Q: The target is a DUF3846 domain-containing protein from Mucilaginibacter sp. JRF: MHLPKVITGILIDSTKKEINVIQVENTLRAICPLLDCKKIIELKLDGNTLCLDEQGLLDQSLDKKHFRFFEIQFKGNGLVLGKIKNGEFTNVSKSVAWVSERVTFL

The starting binder is a nanobody, numbered sequentially along its chain: QVQLVESGGGLVQAGDSLRLSCAASGRTDGIYAMGWFRQAPGKERERVASIFWIFGQIDYADSVKGRFTISRDNAKRTLYLQMNTLKPEDTAVYYCAAVDRDGKVYWGQGTQVTVSS

A model of the two together, with the target as the first chain:
């Protein structure tokens, strides 16, 4: 029996305006609720991956709180995970401090 | 401030190729990503292919991988979608989209692609 792998990520919570280390099962079923979304988009981020609500990028009318990261405004929450290897996410390699220094909540 | 105009759609047979173009005009300097989306009747709009050049990243939907190629001519401010080996299920209105750094989204009017069997 294979147990689901749990990976370490950094959650950018726009509603609470918090940035925290989290543990999450390495599945879209577990990740999507953290982003309050049906489908994620994965952006390459300096050896890591920024996961976002795909609808949040595309829907001008979406009523969610925002954050700015690398001079780009994003809607909703963000989840920073590690580099994708063999189709799977890996543990984040960045620290909470690194992320916090680069995020502004809006 | 940004206008997107698609062209290149049409009626073709299964197995044919088409190349869609999306000309961008206006204040495009804040745009960091562009993509192609499609919507078939009675279905939700879905992402087909996208370029996020600030992240050095190109993505494709599984259903089009190996058949479609997205590209951009920065000098002409034009996004392309080369669609090879077209199938009837590729029939849809194809939309170009762009996103700027302030989260503003721009959509084109769409171009119809119809693939008959």

A: Every structure and binding outcome here is a computed prediction, and none is measured.

Q: What happens when the binder takes F55I in CDR2 and R101S in CDR3?

A: The mutant ranks far lower than the starting design, which stays the template. In that design, binder Phe55 rests against target Leu43 and Ile72, while binder Arg101 touches Ile72 and pairs backbones with target Gln73. The mutant has no reliable placement, so neither change can be singled out.

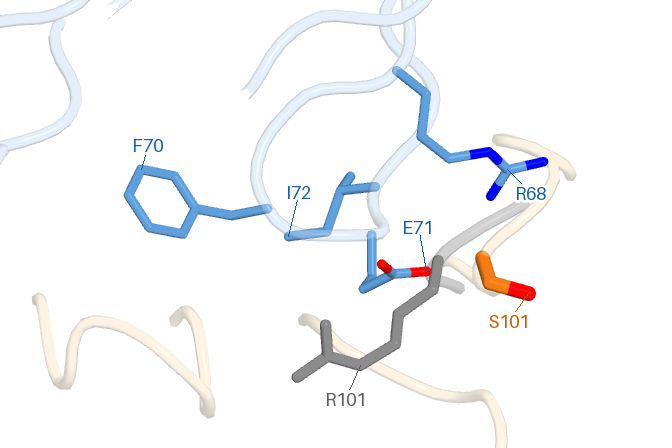
R101S is shown near target Arg68, Phe70, Glu71 and Ile72, with the old side chain gray, the new one orange and target residues blue. The close-ups each come from a single predicted structure, whose polar contacts are dashed; only those that persist from model to model count as bonds in the text.

Q: And Y32H in CDR1, with F55D and D102L?

A: Predicted affinity decreases sharply, and the binding pose is uncertain. Binder Tyr32 and Phe55 both cover target Ile72 in the template, and binder Asp102 forms a salt bridge with target Arg68. Putting a charge against hydrophobic side chains while removing an ion pair could be costly.

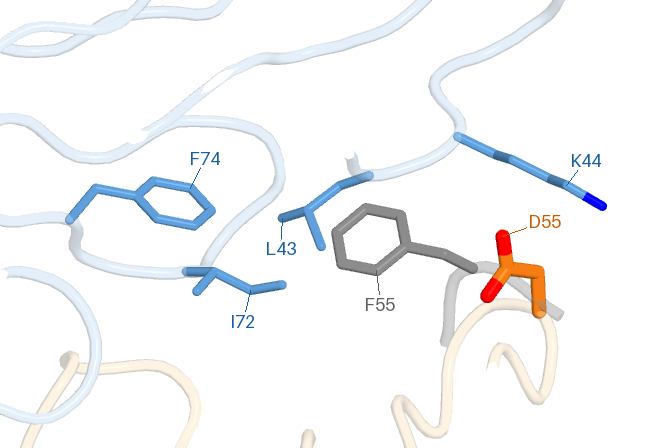
F55D is shown with target Leu43, Lys44, Ile72 and Phe74.

Q: What does Y32W do alone?

A: It is predicted to stabilize the complex, and the mutant becomes the template. Binder Tyr32 reaches only target Ile72, whereas tryptophan also contacts Leu43, Leu57 and Phe74. Its larger ring system probably fills a hydrophobic hollow between the target's strands and helix. Elsewhere, binder Arg101 gains a hydrogen bond to the target's Glu71 backbone, and binder Arg47 loses touch with target Ile41.

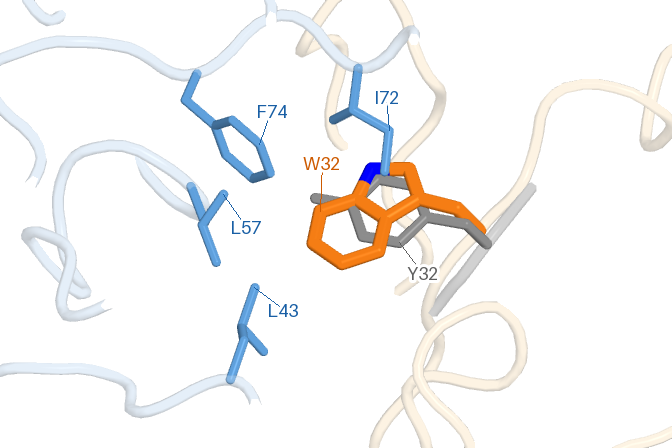
Y32W is shown with target Leu43, Leu57, Ile72 and Phe74.

Q: How about Q57N in CDR2, together with R101F?

A: This mutant is far inferior by the score. Binder Asn57 keeps the glutamine's hydrogen bonds to the backbone of target Glu42 and Lys44. Binder Phe101 lies against target Glu71 and Ile72, but cannot make arginine's hydrogen bonds to the Phe70 and Glu71 backbone. That loss may contribute, though the two changes are not separated.

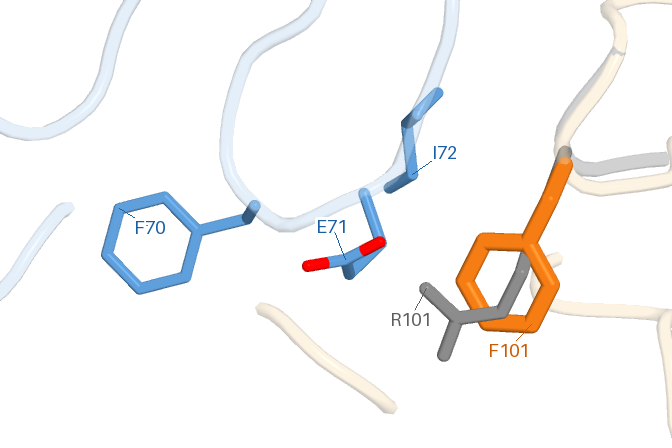
R101F is shown with target Phe70, Glu71 and Ile72.

Q: What comes of Q57S, R101S and V105T?

A: The mutant ranks far lower and has no dependable pose. Serines may be too short to reach the target backbone as binder Gln57 and Arg101 do. Binder Val105, in CDR3, lies against target Leu58 and Gln60 in the template, but what threonine does there cannot be read from this mutant.

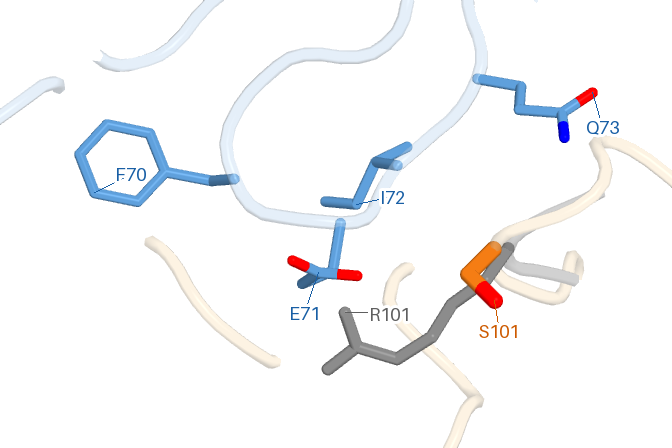
R101S is shown with target Phe70, Glu71, Ile72 and Gln73.

Q: Suppose the changes are W32V, R101M and V105E?

A: They are predicted to destabilize the complex greatly, leaving its arrangement unresolved. Valine is much smaller than binder Trp32, methionine lacks the hydrogen bond donors of binder Arg101's side chain, and glutamate brings a charge near target Leu58. Any of these could matter.

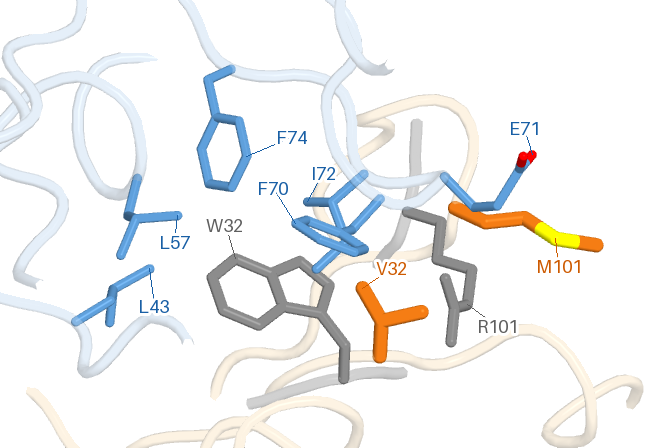
R101M and W32V are shown with target Leu43, Leu57, Phe70, Glu71, Ile72 and Phe74.

Q: What about the CDR3 neighbours K104N and V105T?

A: Predicted affinity increases, and both changes enter the template. Binder Lys104 only leans on target Gln60, while asparagine adds a hydrogen bond. Binder Thr105 keeps valine's contacts with target Leu58 and Gln60 and also hydrogen bonds to the Leu57 backbone. Threonine plausibly suits this helix end because it offers valine's shape with a hydroxyl.

Nearby, binder Val99 now meets target Leu57, and binder Trp107 bonds to the target's Leu58 backbone. The credit belongs to the pair.

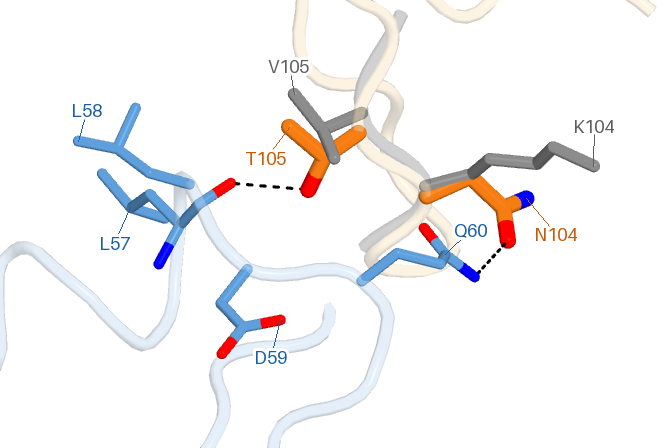
V105T and K104N are shown with target Leu57, Leu58, Asp59 and Gln60.

Q: How does F55Y fare with R101A and G103S?

A: It ranks far below the template. Binder Tyr55 sits against target Lys44, giving up phenylalanine's hold on Leu43 and Ile72. Binder Ala101 retains only the backbone pairing with target Gln73, and binder Asn104 loses its bond to target Gln60. Binder Ser103 engages target Gln73 and Lys75, which glycine merely grazes, but the losses apparently outweigh this.

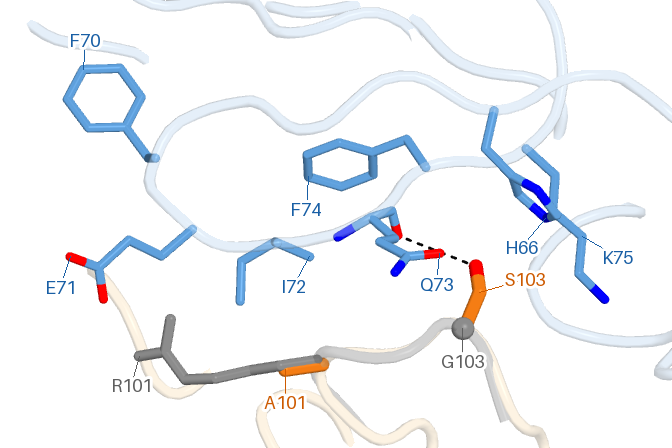
R101A and G103S are shown with target His66, Phe70, Glu71, Ile72, Gln73, Phe74 and Lys75.

Q: And F55Y with R101I and D102N?

A: The mutant is inferior by the score. Binder Tyr55 again leaves target Leu43 and Ile72, this time for Lys44, Leu45 and Asp46, suggesting that its hydroxyl fits the hydrophobic patch poorly. Binder Ile101 touches target Ile72 but drops the bonds to the Phe70 and Glu71 backbone. Binder Asp102 makes little contact in this template, as does its replacement.

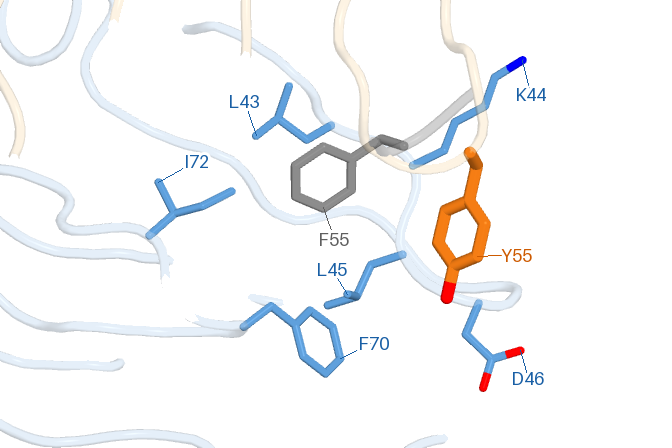
F55Y is shown with target Leu43, Lys44, Leu45, Asp46, Phe70 and Ile72.

Q: What if three binder glycines change, one per CDR, as G30S, G56D and G103S?

A: The mutant ranks higher and takes over as the template. Binder Ser103 settles against target Gln73 and Lys75, where glycine hardly reaches. Binder positions 30 and 56 have no lasting target contact before or after. The new packing is the visible difference, but replacing glycines may also stiffen the loops, so no single change earns the credit.

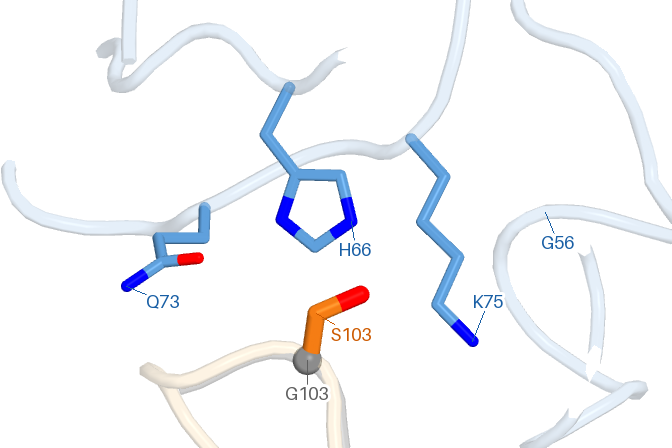
G103S is shown with target Gly56, His66, Gln73 and Lys75.

Q: What is the result of F52Q in CDR2, plus F55Y and R101Y?

A: A large decrease in predicted affinity, with no trustworthy pose. In the template, binder Phe52 covers target Ile41 and Leu43, and binder Phe55 covers Leu43, Phe70 and Ile72. Making both more polar probably weakens this hydrophobic cluster, and the mutant also lacks binder Arg101.

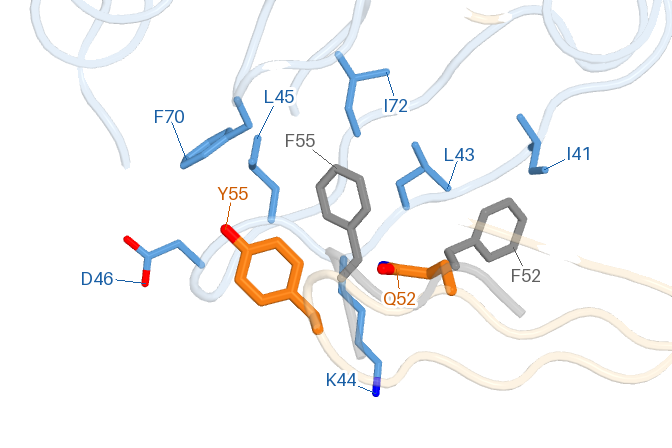
F55Y and F52Q are shown with target Ile41, Leu43, Lys44, Leu45, Asp46, Phe70 and Ile72.

Q: What do W32Y, S103G and N104K do?

A: These returns to starting residues are predicted to destabilize the complex. Binder Tyr32 keeps only target Ile72, losing Leu43, Leu57 and Phe74. Binder Gly103 gives up the packing on target Gln73 and Lys75, and binder Lys104 loses the hydrogen bond to target Gln60. The result agrees with the earlier gain from tryptophan alone.

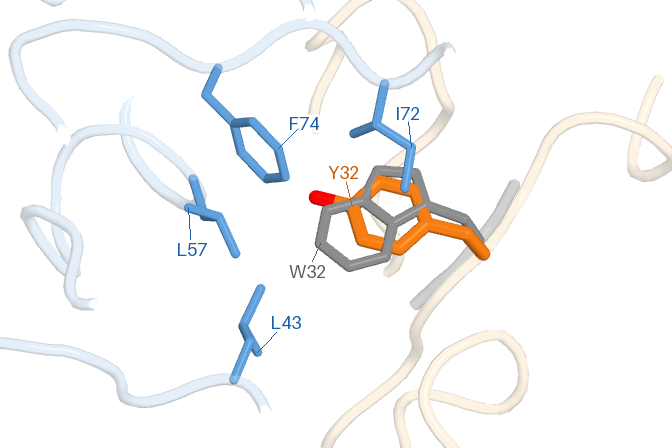
W32Y is shown with target Leu43, Leu57, Ile72 and Phe74.

Q: And D102S by itself?

A: The rank is essentially unchanged, and the template stays. Binder Asp102 only brushes target Arg68 and Gln73, and serine brushes just Gln73. The starting design's salt bridge has already faded, so the charge appears dispensable.

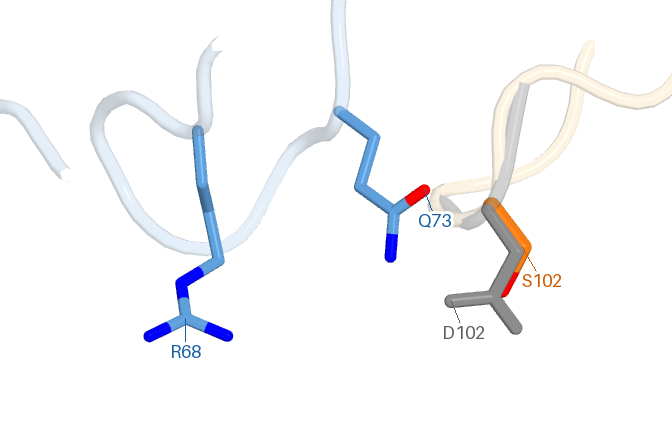
D102S is shown with target Arg68 and Gln73.

Q: How do R101S, N104G and T105S work together?

A: Predicted affinity holds about level, so the template is kept. Binder Ser101 loses the bonds to the target's Phe70 and Glu71 backbone, but touches Ile72 and still pairs with Gln73. Binder Gly104 loses the bond to target Gln60. Binder Ser105 bonds to the backbone of target Leu58 and Gln60 in place of Leu57, and binder Ser103 gains bonds to target His66 and the Gln73 backbone.

These new bonds may offset the losses. Arginine is therefore not indispensable, and R101S need not be the cause of the earlier drops.

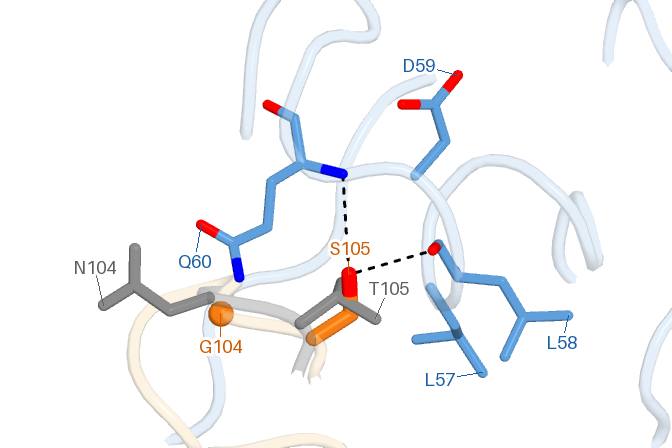
T105S and N104G are shown with target Leu57, Leu58, Asp59 and Gln60.

Q: What follows from F52D and T105I?

A: The mutant ranks much lower. Binder Asp52 scarcely reaches target Leu43 and leaves Ile41 altogether, replacing a hydrophobic ring with a charge. Binder Ile105 still contacts target Leu58 and Gln60, but has no hydroxyl for the Leu57 backbone. Binder Val99 and Trp107 also lose their contacts with that helix, so two parts of the interface seem to suffer.

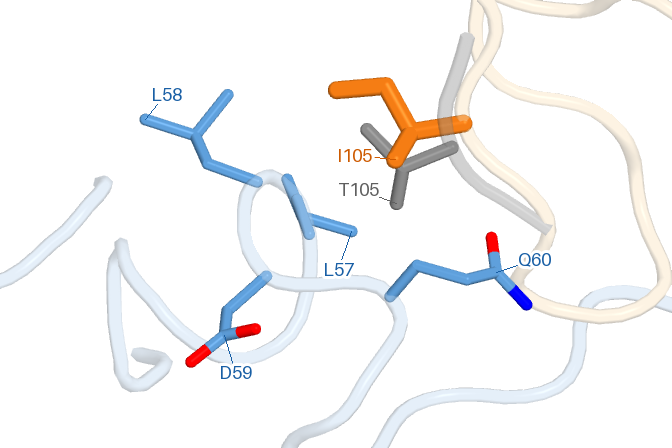
T105I is shown with target Leu57, Leu58, Asp59 and Gln60.

Q: What about W53L in CDR2 with D102S?

A: It is about equal by the score, and the template remains. Neither tryptophan nor leucine at binder position 53 holds a steady target contact, and position 102 stays marginal. Binder Arg101 picks up contact with target Ile72, without evident benefit.

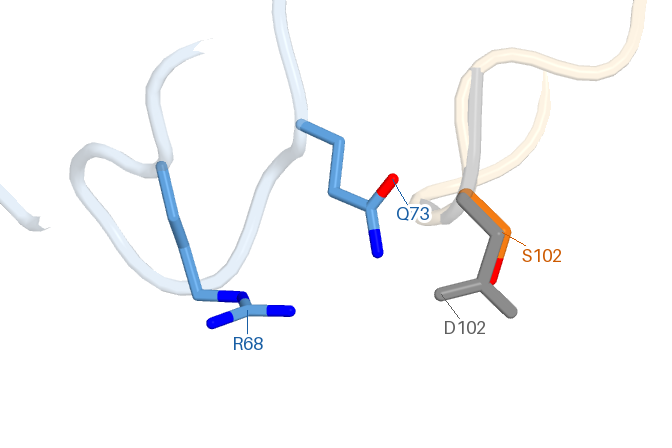
D102S is shown beside target Arg68 and Gln73.

Q: And F52V, N104T and T105A?

A: Predicted affinity decreases. Binder Val52 is hydrophobic but seems too short, losing target Ile41 and only skimming Leu43. Binder Thr104 touches target Gln60 without asparagine's hydrogen bond, and binder Ala105 loses the bond to the target's Leu57 backbone. Binder Phe55 also slips off target Ile72, so the cost may be shared.

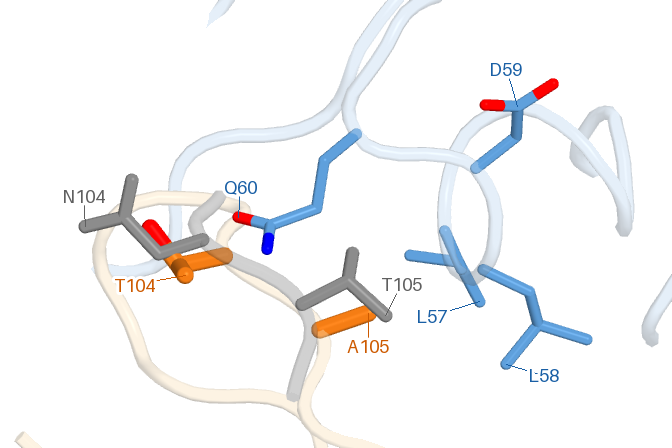
T105A and N104T are shown with target Leu57, Leu58, Asp59 and Gln60.

Q: What happens with Q57I and R101E?

A: The pair is predicted to destabilize the complex severely, and no convincing pose emerges. Isoleucine cannot reproduce binder Gln57's side-chain hydrogen bonds to the backbone of target Glu42 and Lys44. Glutamate reverses binder Arg101's charge near target Glu71, which may add repulsion.

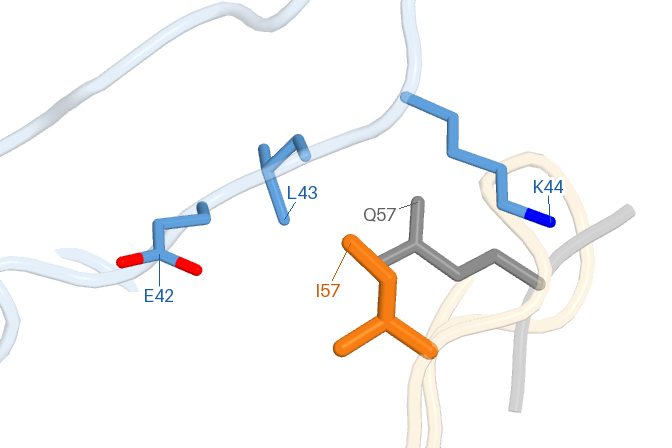
Q57I is shown with target Glu42, Leu43 and Lys44.

Q: Which design comes out best overall?

A: The template carrying G30S, Y32W, G56D, G103S, K104N and V105T. It ranks far higher than the start, and its predicted interface is confident.

Its sequence is: QVQLVESGGGLVQAGDSLRLSCAASGRTDSIWAMGWFRQAPGKERERVASIFWIFDQIDYADSVKGRFTISRDNAKRTLYLQMNTLKPEDTAVYYCAAVDRDSNTYWGQGTQVTVSS

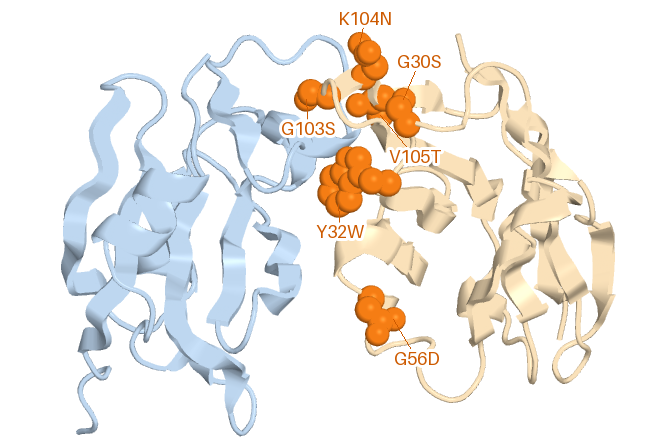
The final complex is shown with the target pale blue, the binder pale orange and the side chains that differ from the start as orange spheres.

Q: What does this target want from a binder?

A: The predictions favor large hydrophobic rings over target Ile41, Leu43, Leu57, Phe70, Ile72 and Phe74. Tryptophan at binder position 32 has the clearest support, joined by phenylalanines at 52 and 55. The binder's framework contributes too, with Phe37 and Trp107 on target Leu58 and Arg47 in a salt bridge with target Glu54.

Around that core, they favor hydrogen bonds to exposed target backbone: from binder Gln57 to Glu42 and Lys44, from binder Arg101 to Phe70 and Glu71, and from a small hydroxyl side chain at binder position 105 to the helix end. Binder Ser103 and Asn104 add polar contacts, and positions 53 and 102 tolerate the changes tried.

The predictions argue against shrinking the rings, making them polar or charged, and removing hydrogen bonds without replacements. Most of that evidence comes from combined changes, so it supports the pattern more firmly than any single substitution.